Edits to a helical minibinder against a CBS domain-containing protein

The target was a CBS domain-containing protein from a Verrucomicrobiota bacterium: MIHNVVDFRSVKVRDVMLPSAKVVALPPDASTREAVELSASSGLDRLPVITSGGQPAGLINVLDILLEQNGNKPLANYIRRIVTTNEEESAYRVVQQLRAARLGLAAVLDRRKNFCGIVTLEDLVRYLVSSSEARA

The starting binder was a minibinder of 78 residues: MDEEEEEEKEFFLDIIDDLNENMVRKMATRLFIKLKKSGLKDKDDLPKKLKKEISRMRKELKKERKELREEFRKLRRR

The binder's first helix lay across the target. Its early turns met the target's V95 and R99 and a helix carrying L121, E122 and V125. Its later turns reached the target's S39, A40, D45 and the helix bearing L63, D64 and L66, while the binder's second helix rested on the target's L63 and L67. All structures and binding outcomes here came from a model, and none was measured.

Each trial edited the best design so far and was compared with it. Edited positions always belong to the binder.

1. The first trial made D18->S/M23->I/R25->I/K26->N in the first helix. D18 and R25 had formed salt bridges with the target's R99 and D64, R25 also lay on its L63, and K26 on its D45. M23 had no lasting contact. The set was computed to be unfavorable and was dropped. The binder could no longer be placed reliably; losing both salt bridges was a possible cause, though no edit could be singled out.

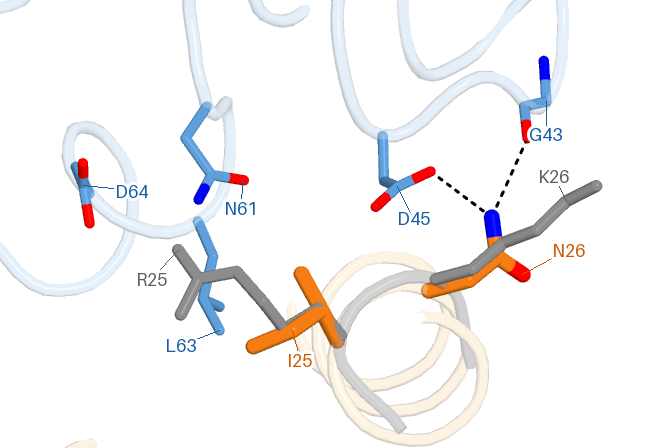
R25->I/K26->N near the target's D45, L63 and D64, with old side chains gray, new ones orange and target residues blue, as in all the close-ups. Only one of the repeated predictions is pictured each time, with dashes for its possible hydrogen bonds; the text counts only contacts that most of the models share.

2. N22->F replaced a small amide that had hydrogen-bonded to the target's E122 and rested against it. This edit was computed to be favorable and was carried forward. The ring settled on the target's L103, G104 and L121. Glycine leaves room for a bulky neighbor and leucines offer nonpolar surface, so covering this patch was probably worth more than the hydrogen bond.

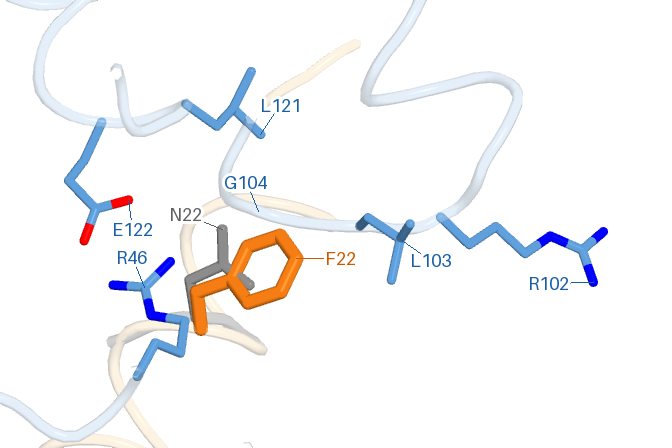
N22->F beside the target's L103, G104, L121 and E122.

3. L19, in contact with the target's L121, E122 and V125, was changed alone by L19->Q. The result was computed to be unfavorable, so leucine stayed. The binding geometry became uncertain. Most likely a polar amide, which is costly to strip of water, did not suit the hydrophobic surface of the target's L121 and V125.

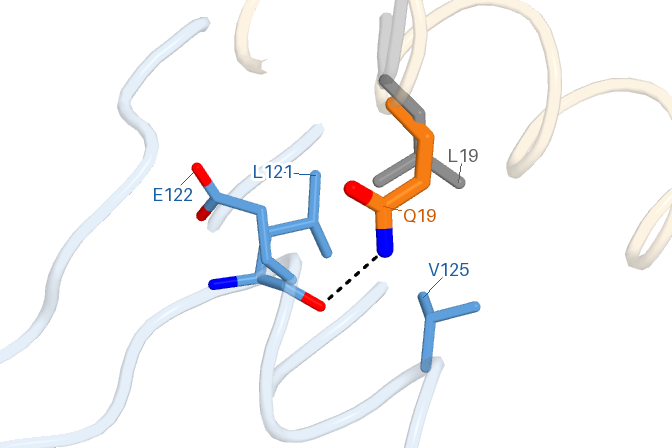
L19->Q facing the target's L121, E122 and V125.

4. Next came E7->K/E8->M/F22->Y/R25->H. E7 had paired with the target's R9, and E8 had touched its F8, S132 and R135. F22 covered the patch around the target's G104, and R25 met its L63 and D64. Together the edits were computed to be unfavorable and were discarded. No dependable arrangement emerged. Removing the charged partners of the target's R9, R135 and D64 may have contributed.

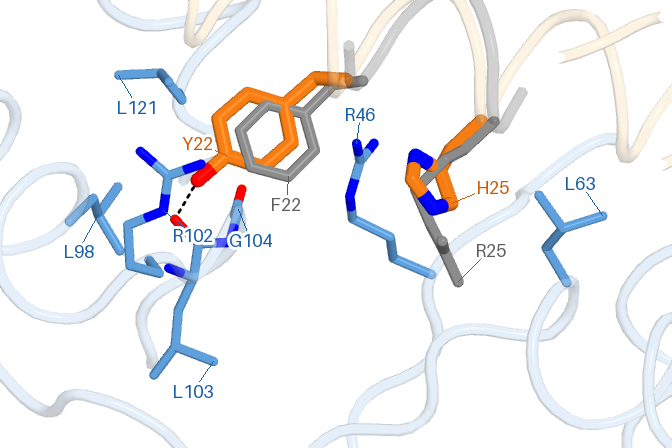
F22->Y/R25->H with the target's L63, L103, G104 and L121.

5. D18->R/K43->H reversed the charge of the residue paired with the target's R99 and altered a second-helix lysine with no persistent contact. The pair was computed to be favorable, giving a new best design so far. R18 lay against the target's R102 despite their like charges, while H43 remained off the interface. The binder's D14 now formed the salt bridge to the target's R99, and its F11 leaned on that arginine too. Arginines can stack through their flat ends, which may have helped, but neither edit was tested alone.

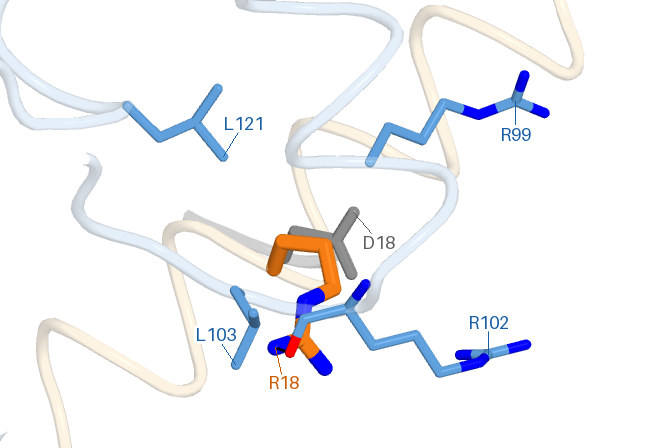
D18->R near the target's R99 and R102.

6. In L19->V/P47->K, the leucine had sat on the target's L121, E122 and V125, and the second-helix proline on its L67 and Q69. The change was computed to be neutral and was not kept. V19 reached the same residues as leucine, whereas K47 only grazed the target's L67. Set beside glutamine in trial 3, this suggested that nonpolar character mattered more than exact length at position 19.

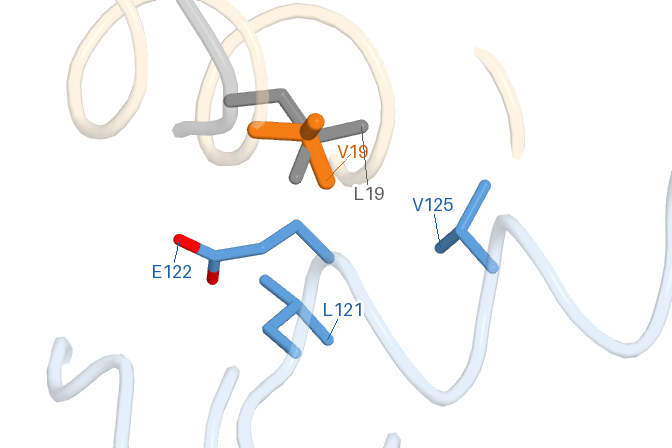
L19->V against the target's L121, E122 and V125.

7. F11->L/L19->V/R30->M involved a ring lying on the target's V95, Q96 and R99, the leucine on its L121 helix, and an arginine that brushed its G43. Computed to be unfavorable, the combination was set aside. L11 touched the target's Y92 and R99 but no longer V95 or Q96. V19 held its contacts and M30 met the target's G43, while the binder's I54 lost hold of the target's L63 and L67. Since V19 had seemed tolerable, the loss of the broad ring at 11 was a reasonable but unproven suspect.

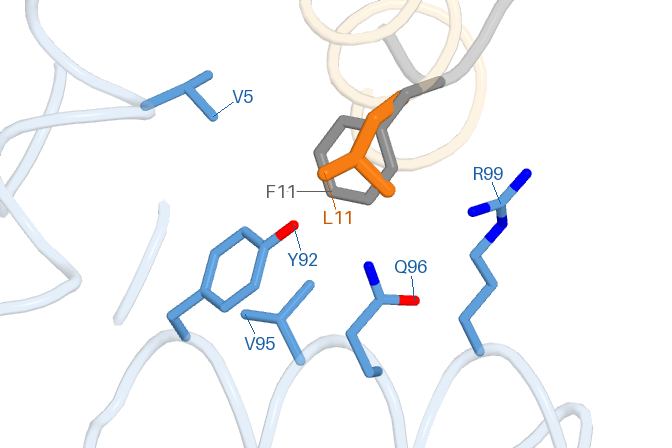
F11->L among the target's Y92, V95, Q96 and R99.

8. F22->Y/F32->Y added a hydroxyl to each of two rings, the first on the target's L103, G104, L121 and E122, the second on its L66. The effect was computed to be neutral, and both phenylalanines stayed. Y22 hydrogen-bonded to the backbone of the target's G104 but covered less of the patch, and Y32 remained on the target's L66. The new bond may simply have offset the lost packing.

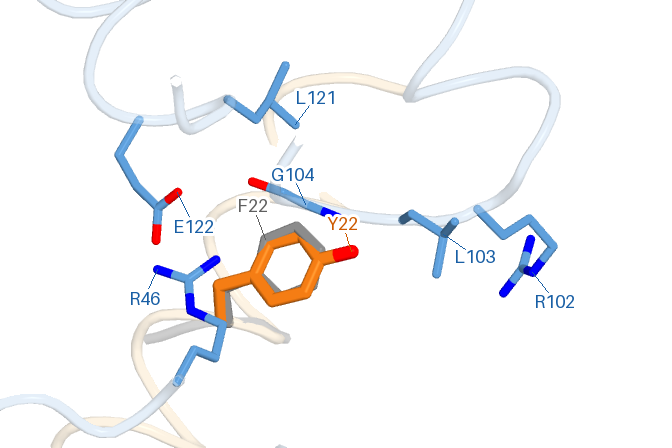
F22->Y beside the target's L103, G104 and L121.

9. This trial combined I15->Y/R18->K/L19->W/K48->T. I15 and L19 had shared the target's L121, R18 lay on its R102, and K48 skimmed its Q69. The set was computed to be strongly unfavorable and was rejected. The model found no trustworthy placement. Large rings at 15 and 19, one helical turn apart, may have crowded a surface that had accommodated aliphatic side chains.

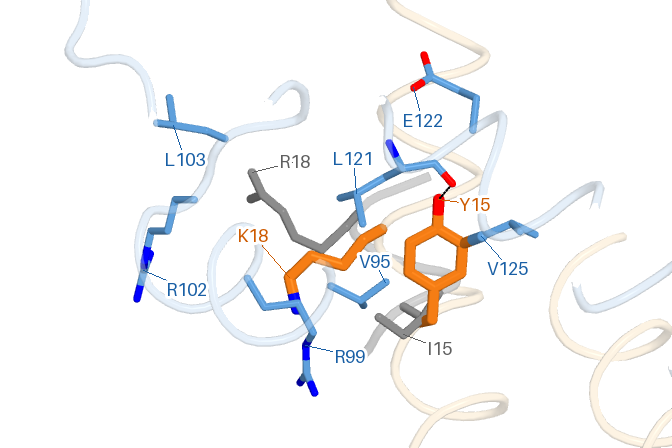
I15->Y/R18->K near the target's V95, R99, R102 and L121.

10. F11->W/I33->A/P47->E altered widely separated contacts: F11 with the target's V95, Q96 and R99, I33 with its S39 and A40, and P47 with its L67 and Q69. These edits were computed to be unfavorable by a large margin, and none was retained. The complex was left poorly defined. Extra bulk at 11, lost packing at 33 or an acid beside the target's L67 could each have been responsible.

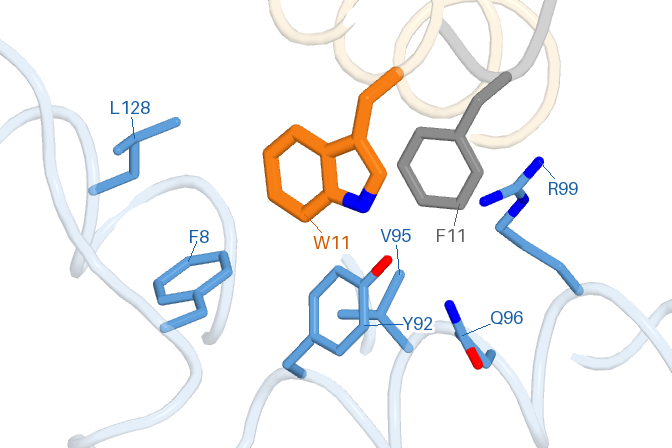
F11->W near the target's Y92, V95, Q96 and R99.

11. R18->I/F22->L/K48->L put aliphatic side chains in place of the arginine on the target's R102, the ring over its G104 patch and the lysine at the edge of its Q69. The outcome was computed to be neutral, leaving the best design so far unchanged. I18 lay on the target's R99, R102 and L121, L22 met its R46 and G104, and L48 made no regular contact. Position 18 apparently did not require a charge, perhaps because the stems of the target's arginines offered packing surface.

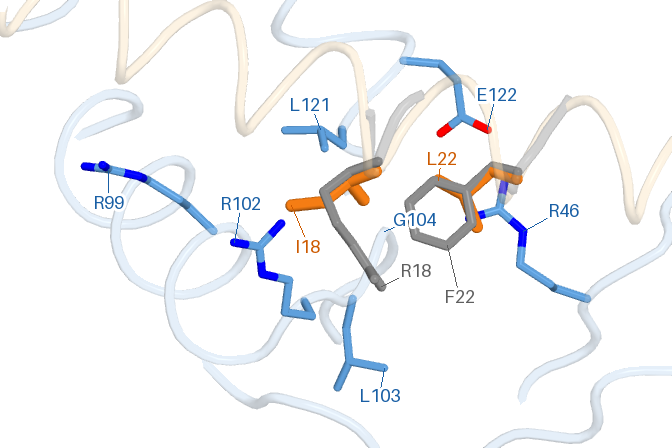
R18->I/F22->L with the target's R46, R99, R102, G104 and L121.

12. Before R18->E/R25->Y/T29->E, R18 had touched the target's R102, R25 its L63 and D64, and T29 its D45 and V62. The trio was computed to be strongly unfavorable and was abandoned. Its placement was too uncertain for contacts to be read. Plausibly, E29 was repelled by the target's D45 just as the salt bridge to its D64 disappeared.

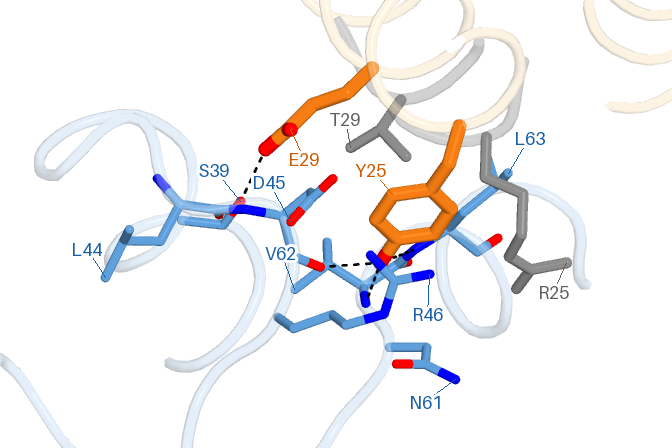
R25->Y/T29->E near the target's D45, V62 and L63.

13. E4->Q removed a charge near the binder's amino terminus, where the glutamate had no stable target contact. It was computed to be neutral and was not adopted. Q4 likewise stayed clear of the target, which probably explained the indifference.

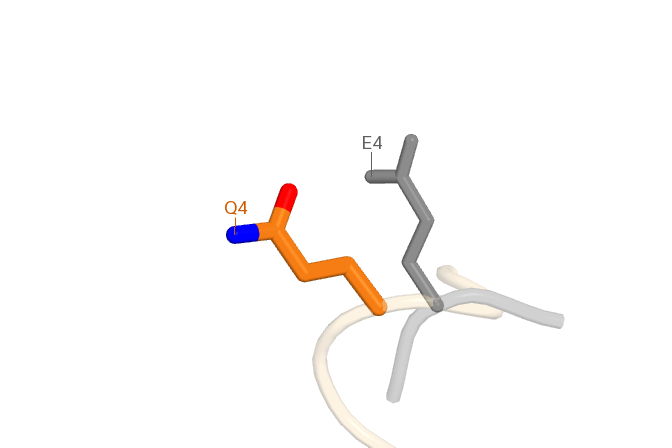
E4->Q, with no target residue close enough to be drawn.

14. I15->Y/P47->Y replaced the isoleucine on the target's L121 and the proline on its L67 and Q69. The pair was computed to be markedly unfavorable, so both old residues stayed. No binding mode could be trusted. Y15 had also been present in trial 9, strengthening the suspicion that it was too large, although it was never tried alone.

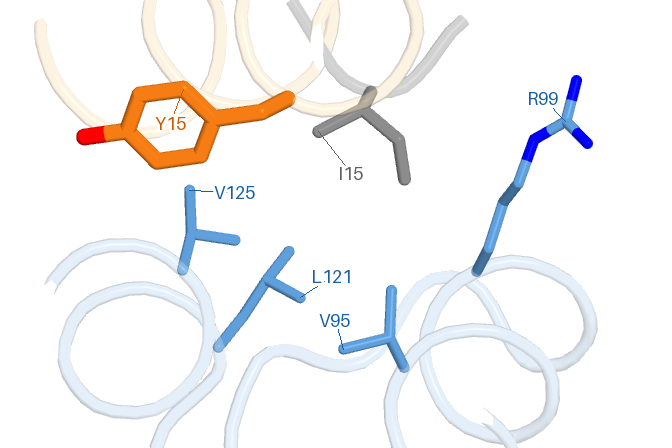
I15->Y among the target's V95, R99, L121 and V125.

15. K37->L/D45->T changed two peripheral binder residues, which had made only glancing contact with the target's A40 and Q69, respectively. This was computed to be unfavorable and was not carried forward. Neither new side chain engaged the target consistently, and such small contact changes did not explain the result.

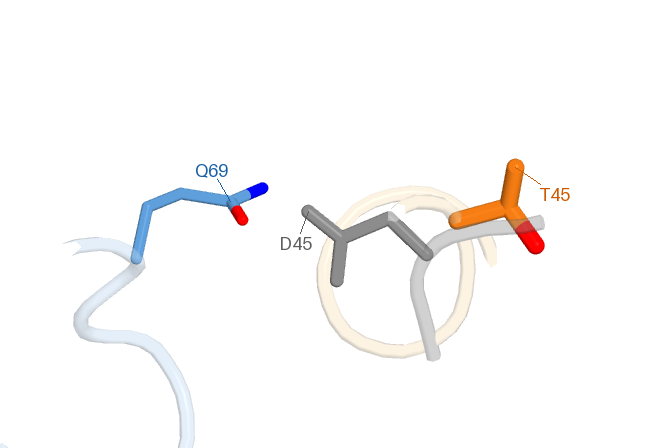
The binder's D45->T near the target's Q69.

16. R18->E/L19->V/I33->Y edited the residues on the target's R102, on its L121 helix, and on its S39 and A40. Computed to be favorable, this became the best design so far. E18 formed a salt bridge with the target's R99, and V19 preserved the leucine's contacts. Y33 lay across the target's S39, A40 and L66 and hydrogen-bonded to S39 and the backbone of V36. A ring with a polar tip seemed well suited to this mixed surface, though the gain belonged to the set as a whole.

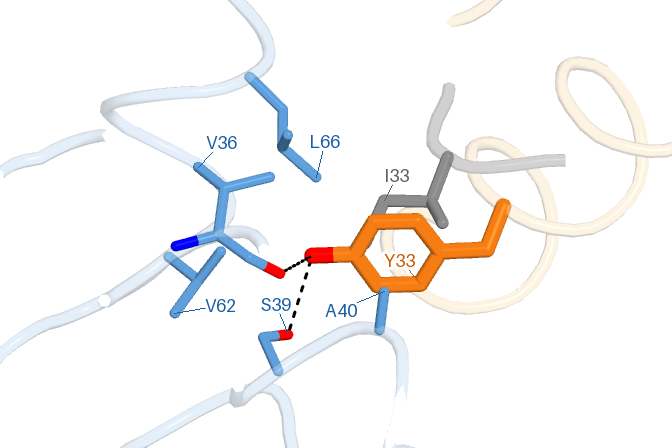
I33->Y with the target's V36, S39, A40 and L66.

17. E18->R/R30->M/I54->M followed. E18 had paired with the target's R99, R30 had hydrogen-bonded to the backbone of its G43, and I54 had rested on its L63 and L67. The edits were computed to be favorable, and all were kept. R18 lay along the target's R99 and R102 and hydrogen-bonded to the R99 backbone. M30 leaned on the target's G43 and M54 on its L63, and the binder's I15 regained contact with the target's L121. Closer packing may have outweighed the repulsion between arginines, but the individual contributions were unresolved.

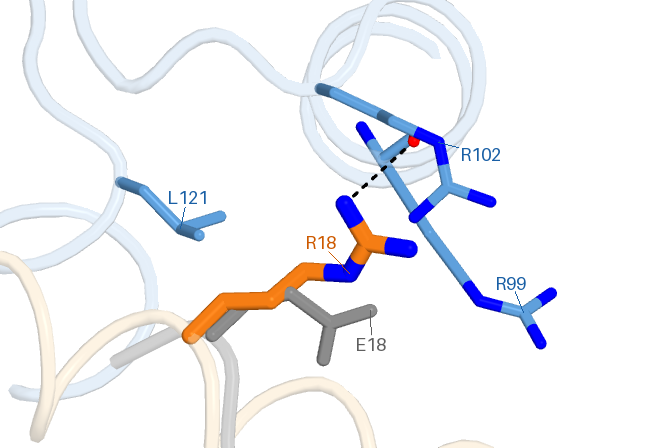
E18->R beside the target's R99, R102 and L121.

18. M27->A/P47->K/L50->V/K51->L mostly concerned the second helix. P47, L50 and K51 had all touched the target's L67, P47 also its Q69, and M27 had no settled contact. This set was computed to be favorable and became the best design so far. K47 lay on the target's L67 and hydrogen-bonded to its backbone, and the binder's H43 gained a bond to the backbone of the target's L66. V50 and L51 made only light contact, and A27 none that lasted. The second helix may have seated better against these backbone groups; K47 had brought no gain in trial 6, so context probably mattered.

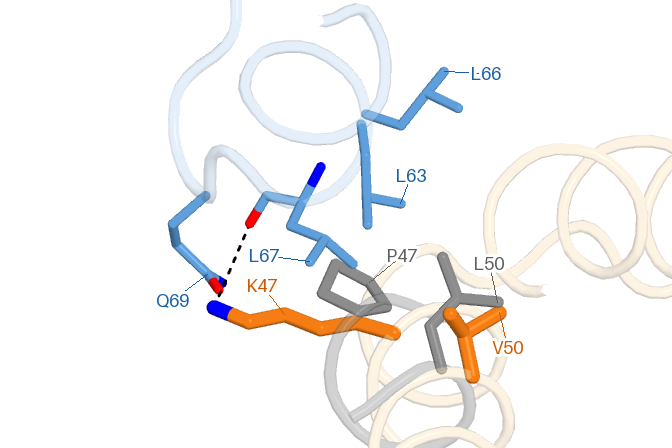
P47->K/L50->V near the target's L63, L66, L67 and Q69.

19. In D14->G/R18->Q/R25->K/A28->L, D14 and R25 had held salt bridges to the target's R99 and D64, R18 had lain on its R99 and R102, and R25 and A28 on its L63. The set was computed to be unfavorable and was dropped. Both salt bridges vanished, although G14 made a backbone hydrogen bond to the target's R99. Q18 bonded to the backbone of the target's L98 and L103, while K25 and L28 stayed on its L63. The new bonds probably did not repay the lost ion pairs, and glycine may also have loosened the helix.

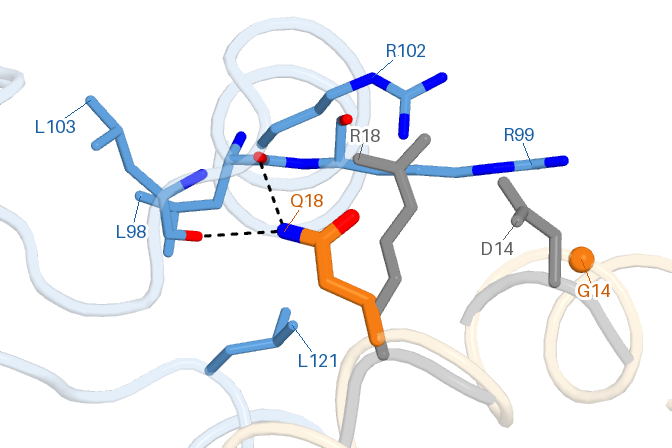
D14->G/R18->Q near the target's L98, R99, R102 and L103.

The best design overall came from trial 18 and carried D18->R/L19->V/N22->F/M27->A/R30->M/I33->Y/K43->H/P47->K/L50->V/K51->L/I54->M. It was computed to be far more favorable than the start, with a confidently predicted interface. Its sequence was: MDEEEEEEKEFFLDIIDRVNEFMVRKAATMLFYKLKKSGLKDHDDLKKKVLKEMSRMRKELKKERKELREEFRKLRRR

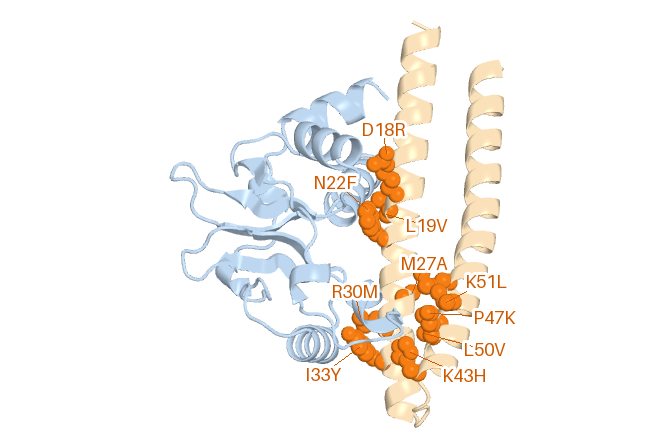
The whole final complex, with the target pale blue, the binder pale orange and side chains that differ from the start as orange spheres.

The predictions favored a nonpolar face along the binder's first helix: phenylalanine at 11 on the target's V95 and Q96, isoleucine at 15 and leucine or valine at 19 around its L121, and phenylalanine at 22 over its L103 and G104. The clearest evidence came from the single edits at 19 and 22. Further along, the favored design used F32 on the target's L66 and Y33 for both packing and hydrogen bonds near its S39. From the second helix, H43 and K47 bonded to the target's backbone at L66 and L67, and M54 covered its L63.

Around this face, the predictions favored keeping D14 opposite the target's R99 and R25 opposite its D64. Every set that replaced R25 fared worse, although each included other edits. Position 18 accepted varied chemistry, with arginine in the best design. The predictions argued against glutamine at 19 and, less certainly because the edits came in groups, against large rings at 15 or 19, leucine or tryptophan at 11, and an acid at 29 beside the target's D45.